NPr is a small phosphocarrier protein of the Enterobacterales. The site bound here includes a helical face carrying V23, D24, I27 and S28, the loop that follows, and neighboring patches around I47 and F72.

Target sequence: MKTHEVIIRSEEGLHARPAADFVDKSISFTSKITLEKDGEIFNAKSITSVLSMGACKNDKIIIMADGADEAFAIADLTSLLNAVE

Starting antibody Fv: VH: EVQLQESGPSLVKPSQTLSLTCSVTGDSITSRNWSWIRKFPGNKLEYMGYISSIGGTGYHPSLKSRISITRDTSKNQYYLQLNSVTTEDTATYYCARFILDYWGQGTSVTVSS VL: DIVLTQSPATLSVTPGDSVSLSCRASQSIEDLLHWYQQKSHESPRLLIKYVFLLESGIPSRFSGSGSGTDFTLSINSVETEDFGMYFCQQLLGKIFTFGGGTKLEIK

Backbone model:
Amino acid sequence: MKTHEVIIRSEEGLHARPAADFVDKSISFTSKITLEKDGEIFNAKSITSVLSMGACKNDKIIIMADGADEAFAIADLTSLLNAVE
Amino acid sequence: EVQLQESGPSLVKPSQTLSLTCSVTGDSITSRNWSWIRKFPGNKLEYMGYISSIGGTGYHPSLKSRISITRDTSKNQYYLQLNSVTTEDTATYYCARFILDYWGQGTSVTVSS
Amino acid sequence: DIVLTQSPATLSVTPGDSVSLSCRASQSIEDLLHWYQQKSHESPRLLIKYVFLLESGIPSRFSGSGSGTDFTLSINSVETEDFGMYFCQQLLGKIFTFGGGTKLEIK
């Protein structure tokens, strides 16, 4: 299992289209991928779970990936969140 | 804008190998996973398999012994090879981005002697 | 394998009717279901992601609902351009699978 902390940079946070883009990327990996915010756990492969997290700009989240492609999943998902403008 | 285009033969003889090319523009094949899908006569869709952003593959179990998906990152192309074809492989073949949001226009392949 | 069963196989309607198309999964696929439209001589077109997220450019008369194993595509007031094939697709398994399709045709 591999984990990485990310600060949300998007002005809109992780809502609507950014959330759908994140879930699209998450599904492309075979690893189990979960998110943690404020001690709660969310399924990165479920759009309703990601939306319910309610992540806003400057929120800290932890990406957790467990599987054969976990390192690539962490790297790609982190890059996706950092490229948002 | 992402665009995909299939190319290859429209007629292949039984027992031969079907080889198709997907040319991708507007996106890098190393930034996404990419799929092959086919549509049989009678409107049945079959997901054949994918190649990942890092070059790993996954295949439909029924095709695993005779399918190969490869890529050439310098040409931004990926390929389908299906060995030992029969008339049951007659279909329209599509390439698509992994989550199937962008599709090629499809190429019709007939397997016939 | 995750089997998707679509019903009905054919749905004959008059433009202006409202319709519902069913997709049932052999096991829970949570919210990992897409809907596609395919008109004659065209490639499949993604309509709805993840049960209910309408793709850009898709008319608001299309909507999706459901979760787990039972899913519905609804078209409110069918228009003549809506006739064609509709497919559901699951994204939970390692290999995606499609439903057998529903043909929406003019009565």

Hmm, one note on names applies throughout: antibody residues are labeled heavy-chain or light-chain and numbered sequentially along each chain, and unlabeled residues belong to NPr. Every structure here is a model, and each gain, loss or tie in binding is calculated rather than measured.

At the start, the light chain surrounds I47 and hydrogen-bonds to D24, S46 and T48, while the heavy chain touches D24, S28 and F72. Each round mutates the best design so far and is compared with it.

## Round 1: heavy-chain S53L

Heavy-chain S53, in CDR-H2, only grazes D76. With leucine in its place, predicted binding is much stronger, and the mutation is kept. The new side chain rests against F29, probably burying nonpolar surface that the small, polar serine could not cover.

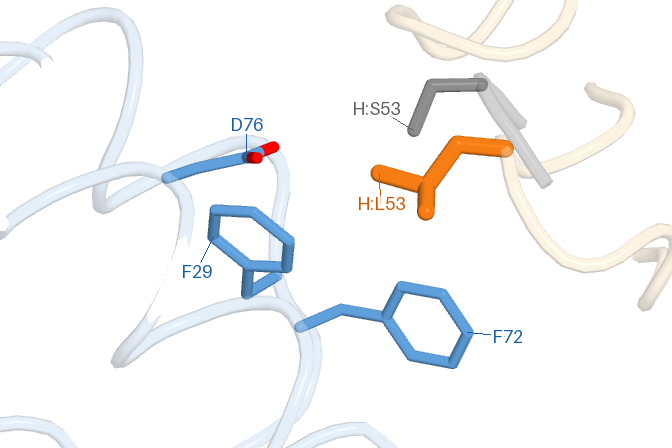
Heavy-chain S53L with F29, F72 and D76, showing the old side chain in gray, the new one in orange and target residues in blue. Only one of the repeated predictions is pictured each time, with dashes for its possible hydrogen bonds; a bond that most other predictions lack is treated as absent in the text.

## Round 2: heavy-chain F98Y/light-chain L53V

Heavy-chain F98, in CDR-H3, lies against S28, and light-chain L53, in CDR-L2, against I47. The calculation finds little difference, so the pair is not kept. The tyrosine meets T30 instead, and the shorter valine has no lasting contact. Elsewhere, the heavy chain gains contacts with D69 and T30, while some packing on D24 and I47 disappears. These gains and losses may cancel.

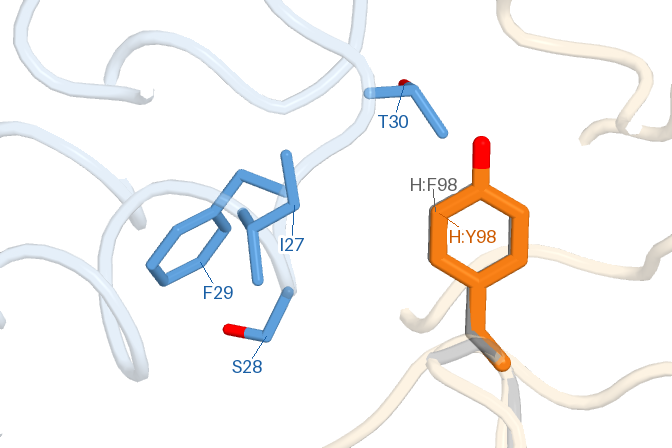
Heavy-chain F98Y with I27, S28, F29 and T30, the old binder superimposed on the new pose.

## Round 3: light-chain K49N

Light-chain K49 is a framework residue that forms a salt bridge with D24. Asparagine is strongly disfavored by the calculation and is dropped. The variant cannot be placed reliably on NPr, but a shorter, neutral side chain would be expected to forfeit the charge pairing.

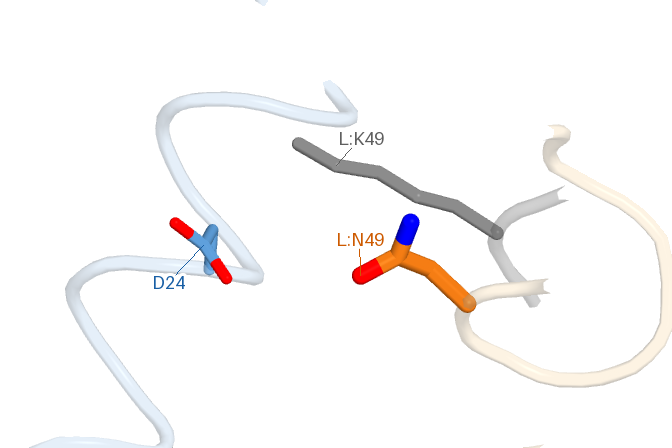
Light-chain K49N beside D24.

## Round 4: heavy-chain F98R/light-chain F52Q

Heavy-chain F98 contacts S28, while light-chain F52, in CDR-L2, brushes I47 and T48. Predicted binding is far weaker, and both phenylalanines stay. No dependable model of the complex emerges. Trading rings for flexible, polar side chains may cost packing, though either mutation could be responsible.

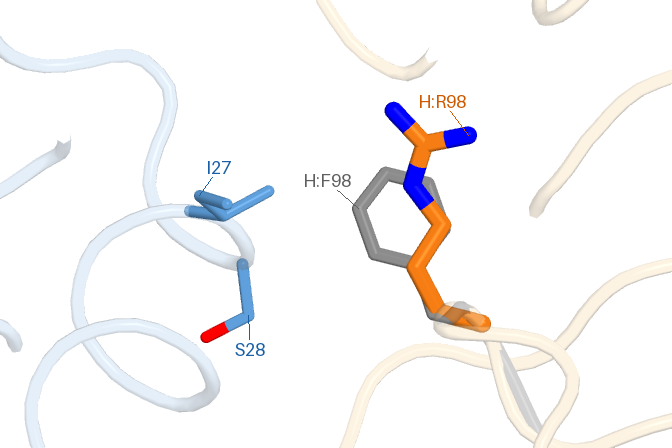
Heavy-chain F98R with I27 and S28, the variant superimposed on the earlier design's pose.

## Round 5: heavy-chain S31T

Heavy-chain S31, in CDR-H1, has no persistent contact with NPr. Threonine leaves predicted binding essentially unchanged and is not adopted. It only skims D76, so its extra methyl group probably has little to bury.

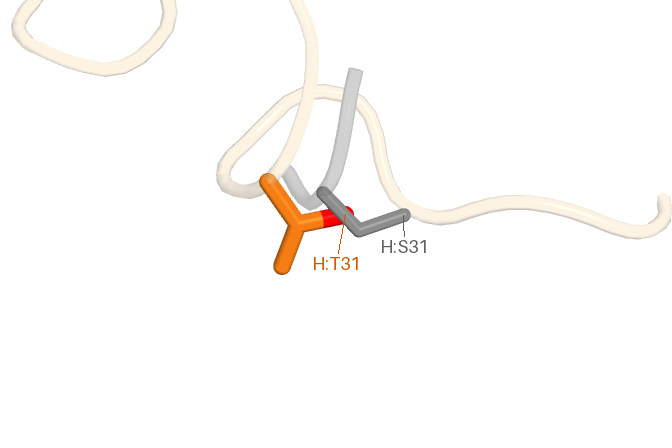
Heavy-chain S31T, with no target residue near enough to draw.

## Round 6: light-chain K94I

Light-chain K94, in CDR-L3, lies against T30. The result is a computed tie, and lysine stays. Isoleucine makes only glancing contact with T30; heavy-chain Y50 gains packing there, while light-chain Y50 loses its packing on D24. The lysine's charge apparently contributes little in this design.

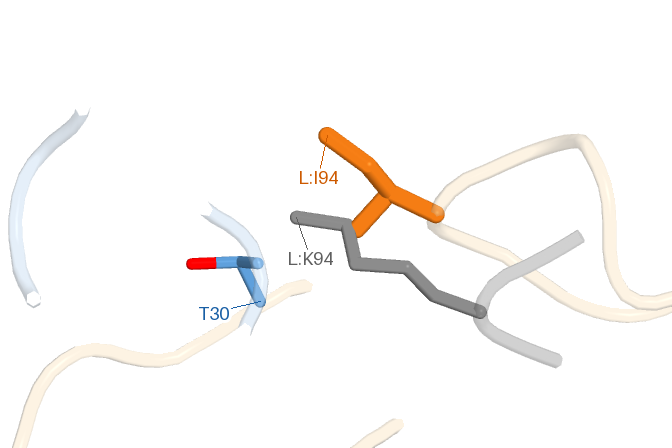
Light-chain K94I beside T30.

## Round 7: heavy-chain I54G

Heavy-chain I54, in CDR-H2, sits against F72. Glycine makes predicted binding much weaker and is discarded. The binding geometry becomes uncertain, but removing the side chain plausibly uncovers the target's ring and loosens the antibody loop.

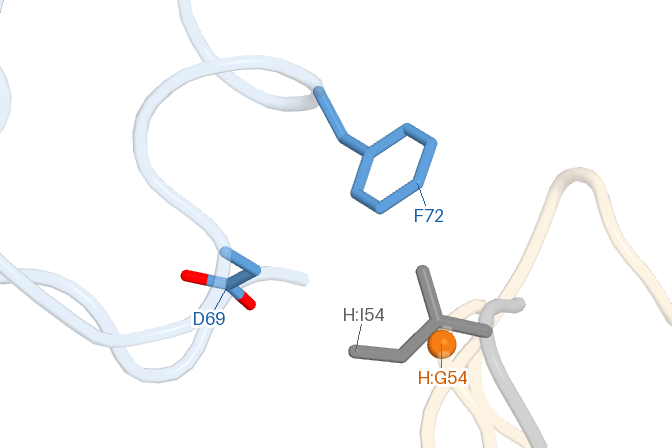
Heavy-chain I54G with D69 and F72.

## Round 8: heavy-chain L53P/I99F

Heavy-chain L53 covers F29, and heavy-chain I99, in CDR-H3, leans on D24. The calculation heavily disfavors the pair, which is set aside. Without a trustworthy structure, the cause is unresolved: proline may distort CDR-H2, phenylalanine may crowd the target helix, or both.

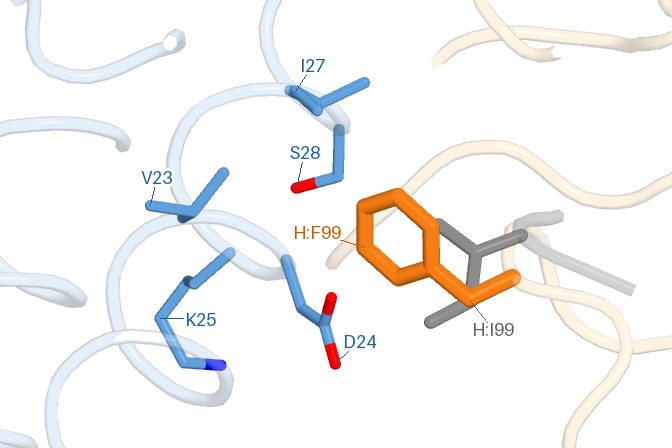
Heavy-chain I99F with V23, D24, K25, I27 and S28.

## Round 9: light-chain G93T/K94R

In CDR-L3, light-chain G93 makes no stable target contact, and light-chain K94 touches T30. Predicted binding is stronger, and both mutations are carried forward.

The arginine retains the T30 contact and hydrogen-bonds to the backbone of I27, S28 and F29. Its guanidinium group suits the end of a helix, where carbonyl oxygens lack their usual partners. Elsewhere, light-chain K49 gains packing on D24, and light-chain E55 forms a salt bridge with R17. The threonine makes no lasting contact but could shape the loop, so the gain belongs to the pair.

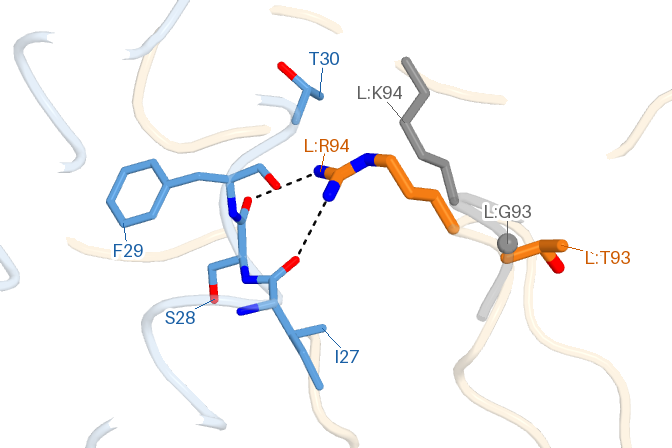
Light-chain G93T/K94R with I27, S28, F29 and T30.

## Round 10: light-chain Y50F

Light-chain Y50, in CDR-L2, nestles among V23, D24, I27 and I47 and hydrogen-bonds to D24. Phenylalanine removes only the hydroxyl, yet predicted binding is far weaker, and tyrosine is retained. The variant has no well-defined placement. A ring alone seems insufficient here, perhaps because it leaves nearby polar atoms without a partner.

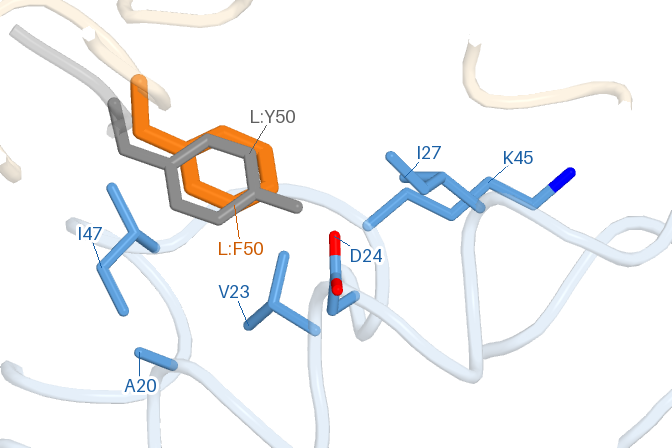
Light-chain Y50F with A20, V23, D24, I27, K45 and I47.

## Round 11: heavy-chain F98E/light-chain Y50W

Heavy-chain F98 rests on S28, and light-chain Y50 spans the surface between D24 and I47. This combination is sharply disfavored by the calculation and goes no further. No reliable complex is obtained. Glutamate could be repelled by D24, and tryptophan could be too bulky, but their effects cannot be separated.

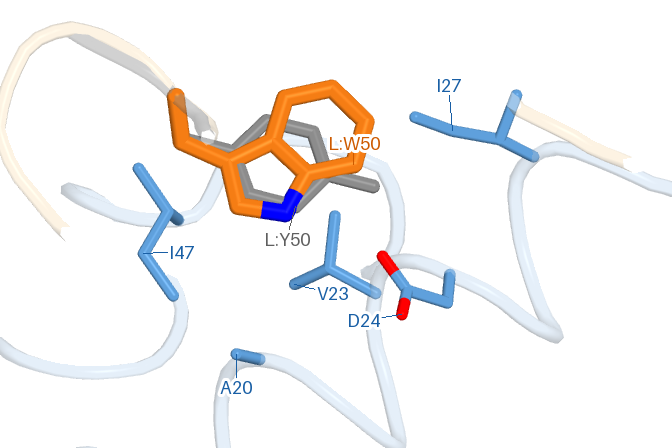
Light-chain Y50W with A20, V23, D24, I27 and I47, the variant overlaid on the earlier design's pose.

## Round 12: heavy-chain I99Y/light-chain R94E

Heavy-chain I99 touches D24, while light-chain R94 bonds to the backbone from I27 to F29 and contacts T30. Predicted binding becomes much weaker, so neither mutation is kept. The docking is uncertain. Glutamate cannot donate hydrogen bonds to carbonyls as arginine does, and the tyrosine may crowd the helix, as suspected for phenylalanine in round 8.

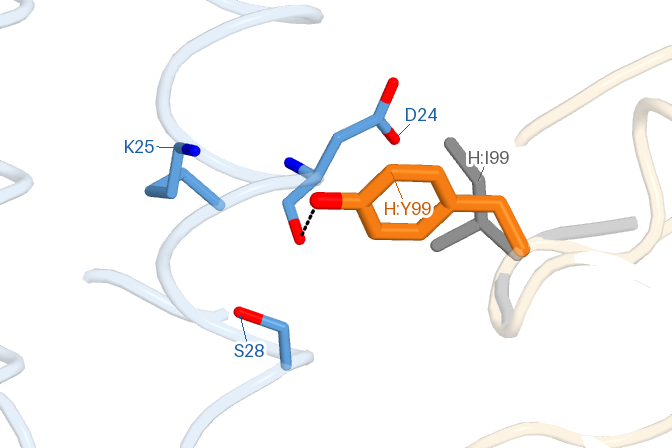
Heavy-chain I99Y with D24, K25 and S28.

## Round 13: light-chain Y50N

This mutation replaces the ring that contacts V23, D24, I27 and I47 with a small amide. Predicted binding holds about level, and the best design so far keeps its tyrosine.

The antibody shifts, and the asparagine hydrogen-bonds to the backbone of K45. The heavy chain gains contacts with T30 and D69, while some packing on F29, D24 and I47 is lost. Set beside light-chain Y50F, this suggests that a suitably placed polar group matters, and that a different pose can compensate for the missing ring.

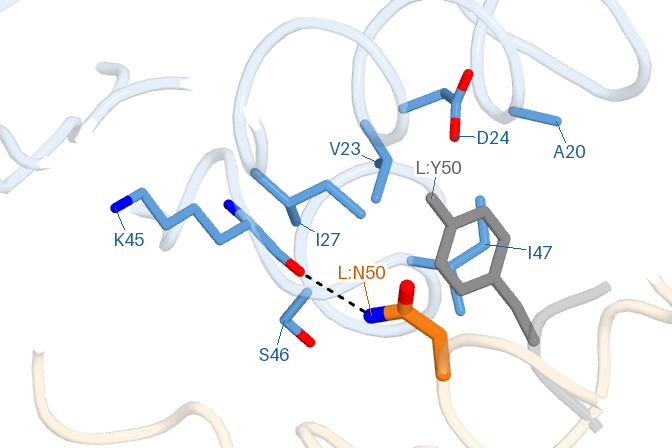
Light-chain Y50N with A20, V23, D24, I27, K45, S46 and I47.

## Round 14: light-chain L54M

Light-chain L54, in CDR-L2, hydrogen-bonds to R17 through its backbone. The calculation shows no clear preference, and leucine remains. Methionine has no consistent target contact. The salt bridge from light-chain E55 to R17 and the packing of light-chain K49 on D24 also disappear, suggesting that these contacts add little.

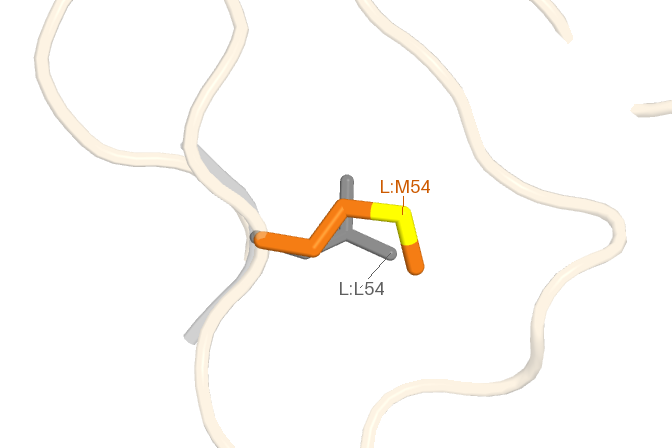
Light-chain L54M, with no target residue close enough to show.

## Round 15: heavy-chain R32N

Heavy-chain R32, in CDR-H1, lies near K25, which is also positively charged. Asparagine is favored by the calculation and is kept. It only brushes S28, while heavy-chain L53 gains packing on F72. Relief of charge repulsion is a likely reason, perhaps letting the heavy chain settle closer.

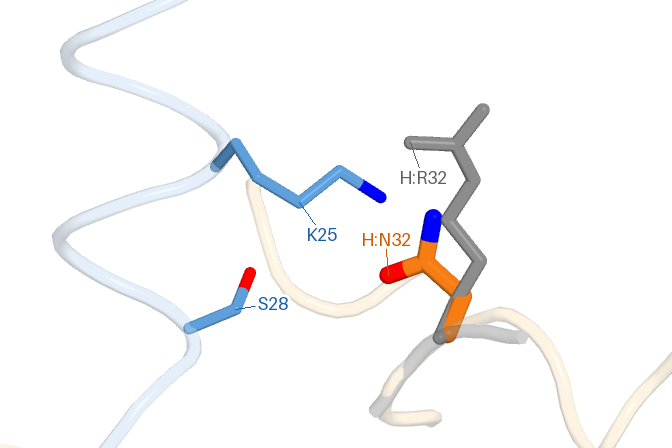
Heavy-chain R32N with K25 and S28.

## The resulting design

The best design overall carries heavy-chain R32N/S53L and light-chain G93T/K94R. Its predicted binding is far stronger than that of the starting antibody, and its interface is modeled with moderate confidence.

Final sequence: VH: EVQLQESGPSLVKPSQTLSLTCSVTGDSITSNNWSWIRKFPGNKLEYMGYISLIGGTGYHPSLKSRISITRDTSKNQYYLQLNSVTTEDTATYYCARFILDYWGQGTSVTVSS VL: DIVLTQSPATLSVTPGDSVSLSCRASQSIEDLLHWYQQKSHESPRLLIKYVFLLESGIPSRFSGSGSGTDFTLSINSVETEDFGMYFCQQLLTRIFTFGGGTKLEIK

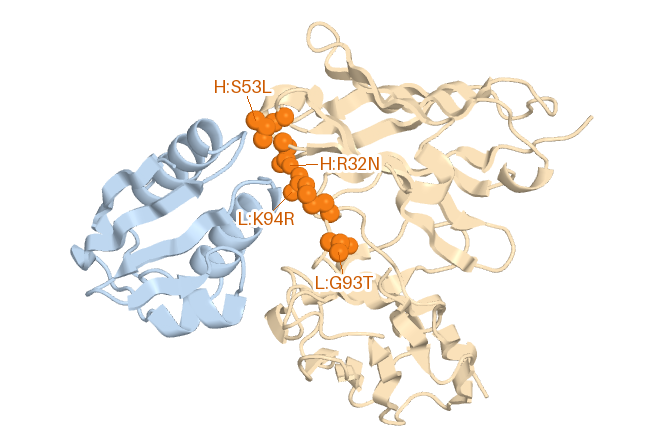
The whole final complex, with NPr in pale blue, the antibody in pale orange and side chains that differ from the start as orange spheres.

## What NPr wants from a binder

The predictions favor nonpolar side chains over F29 and F72, supplied by leucine and isoleucine at heavy-chain positions 53 and 54. At D24 they favor the positive charge of light-chain K49 and the hydroxyl of light-chain Y50, whose ring also covers V23, I27 and I47. Asparagine at light-chain position 50 is tolerated in a shifted pose. Around the helix end, they favor arginine at light-chain position 94, tested together with light-chain T93, and near K25 a neutral residue at heavy-chain position 32.

Other modeled contacts complete the interface. Light-chain D31 hydrogen-bonds to S46, I47 and T48, and light-chain F52 and L53 enclose I47. Heavy-chain N33 bonds to the backbone of S28, while heavy-chain F98 and I99 rest on S28 and D24.

The calculations argue against placing positive charge beside K25, or making light-chain K49N, light-chain Y50F or heavy-chain I54G. They also discourage charged residues at heavy-chain position 98, aromatic rings at heavy-chain position 99 and glutamate at light-chain position 94, although those were tested only alongside other mutations.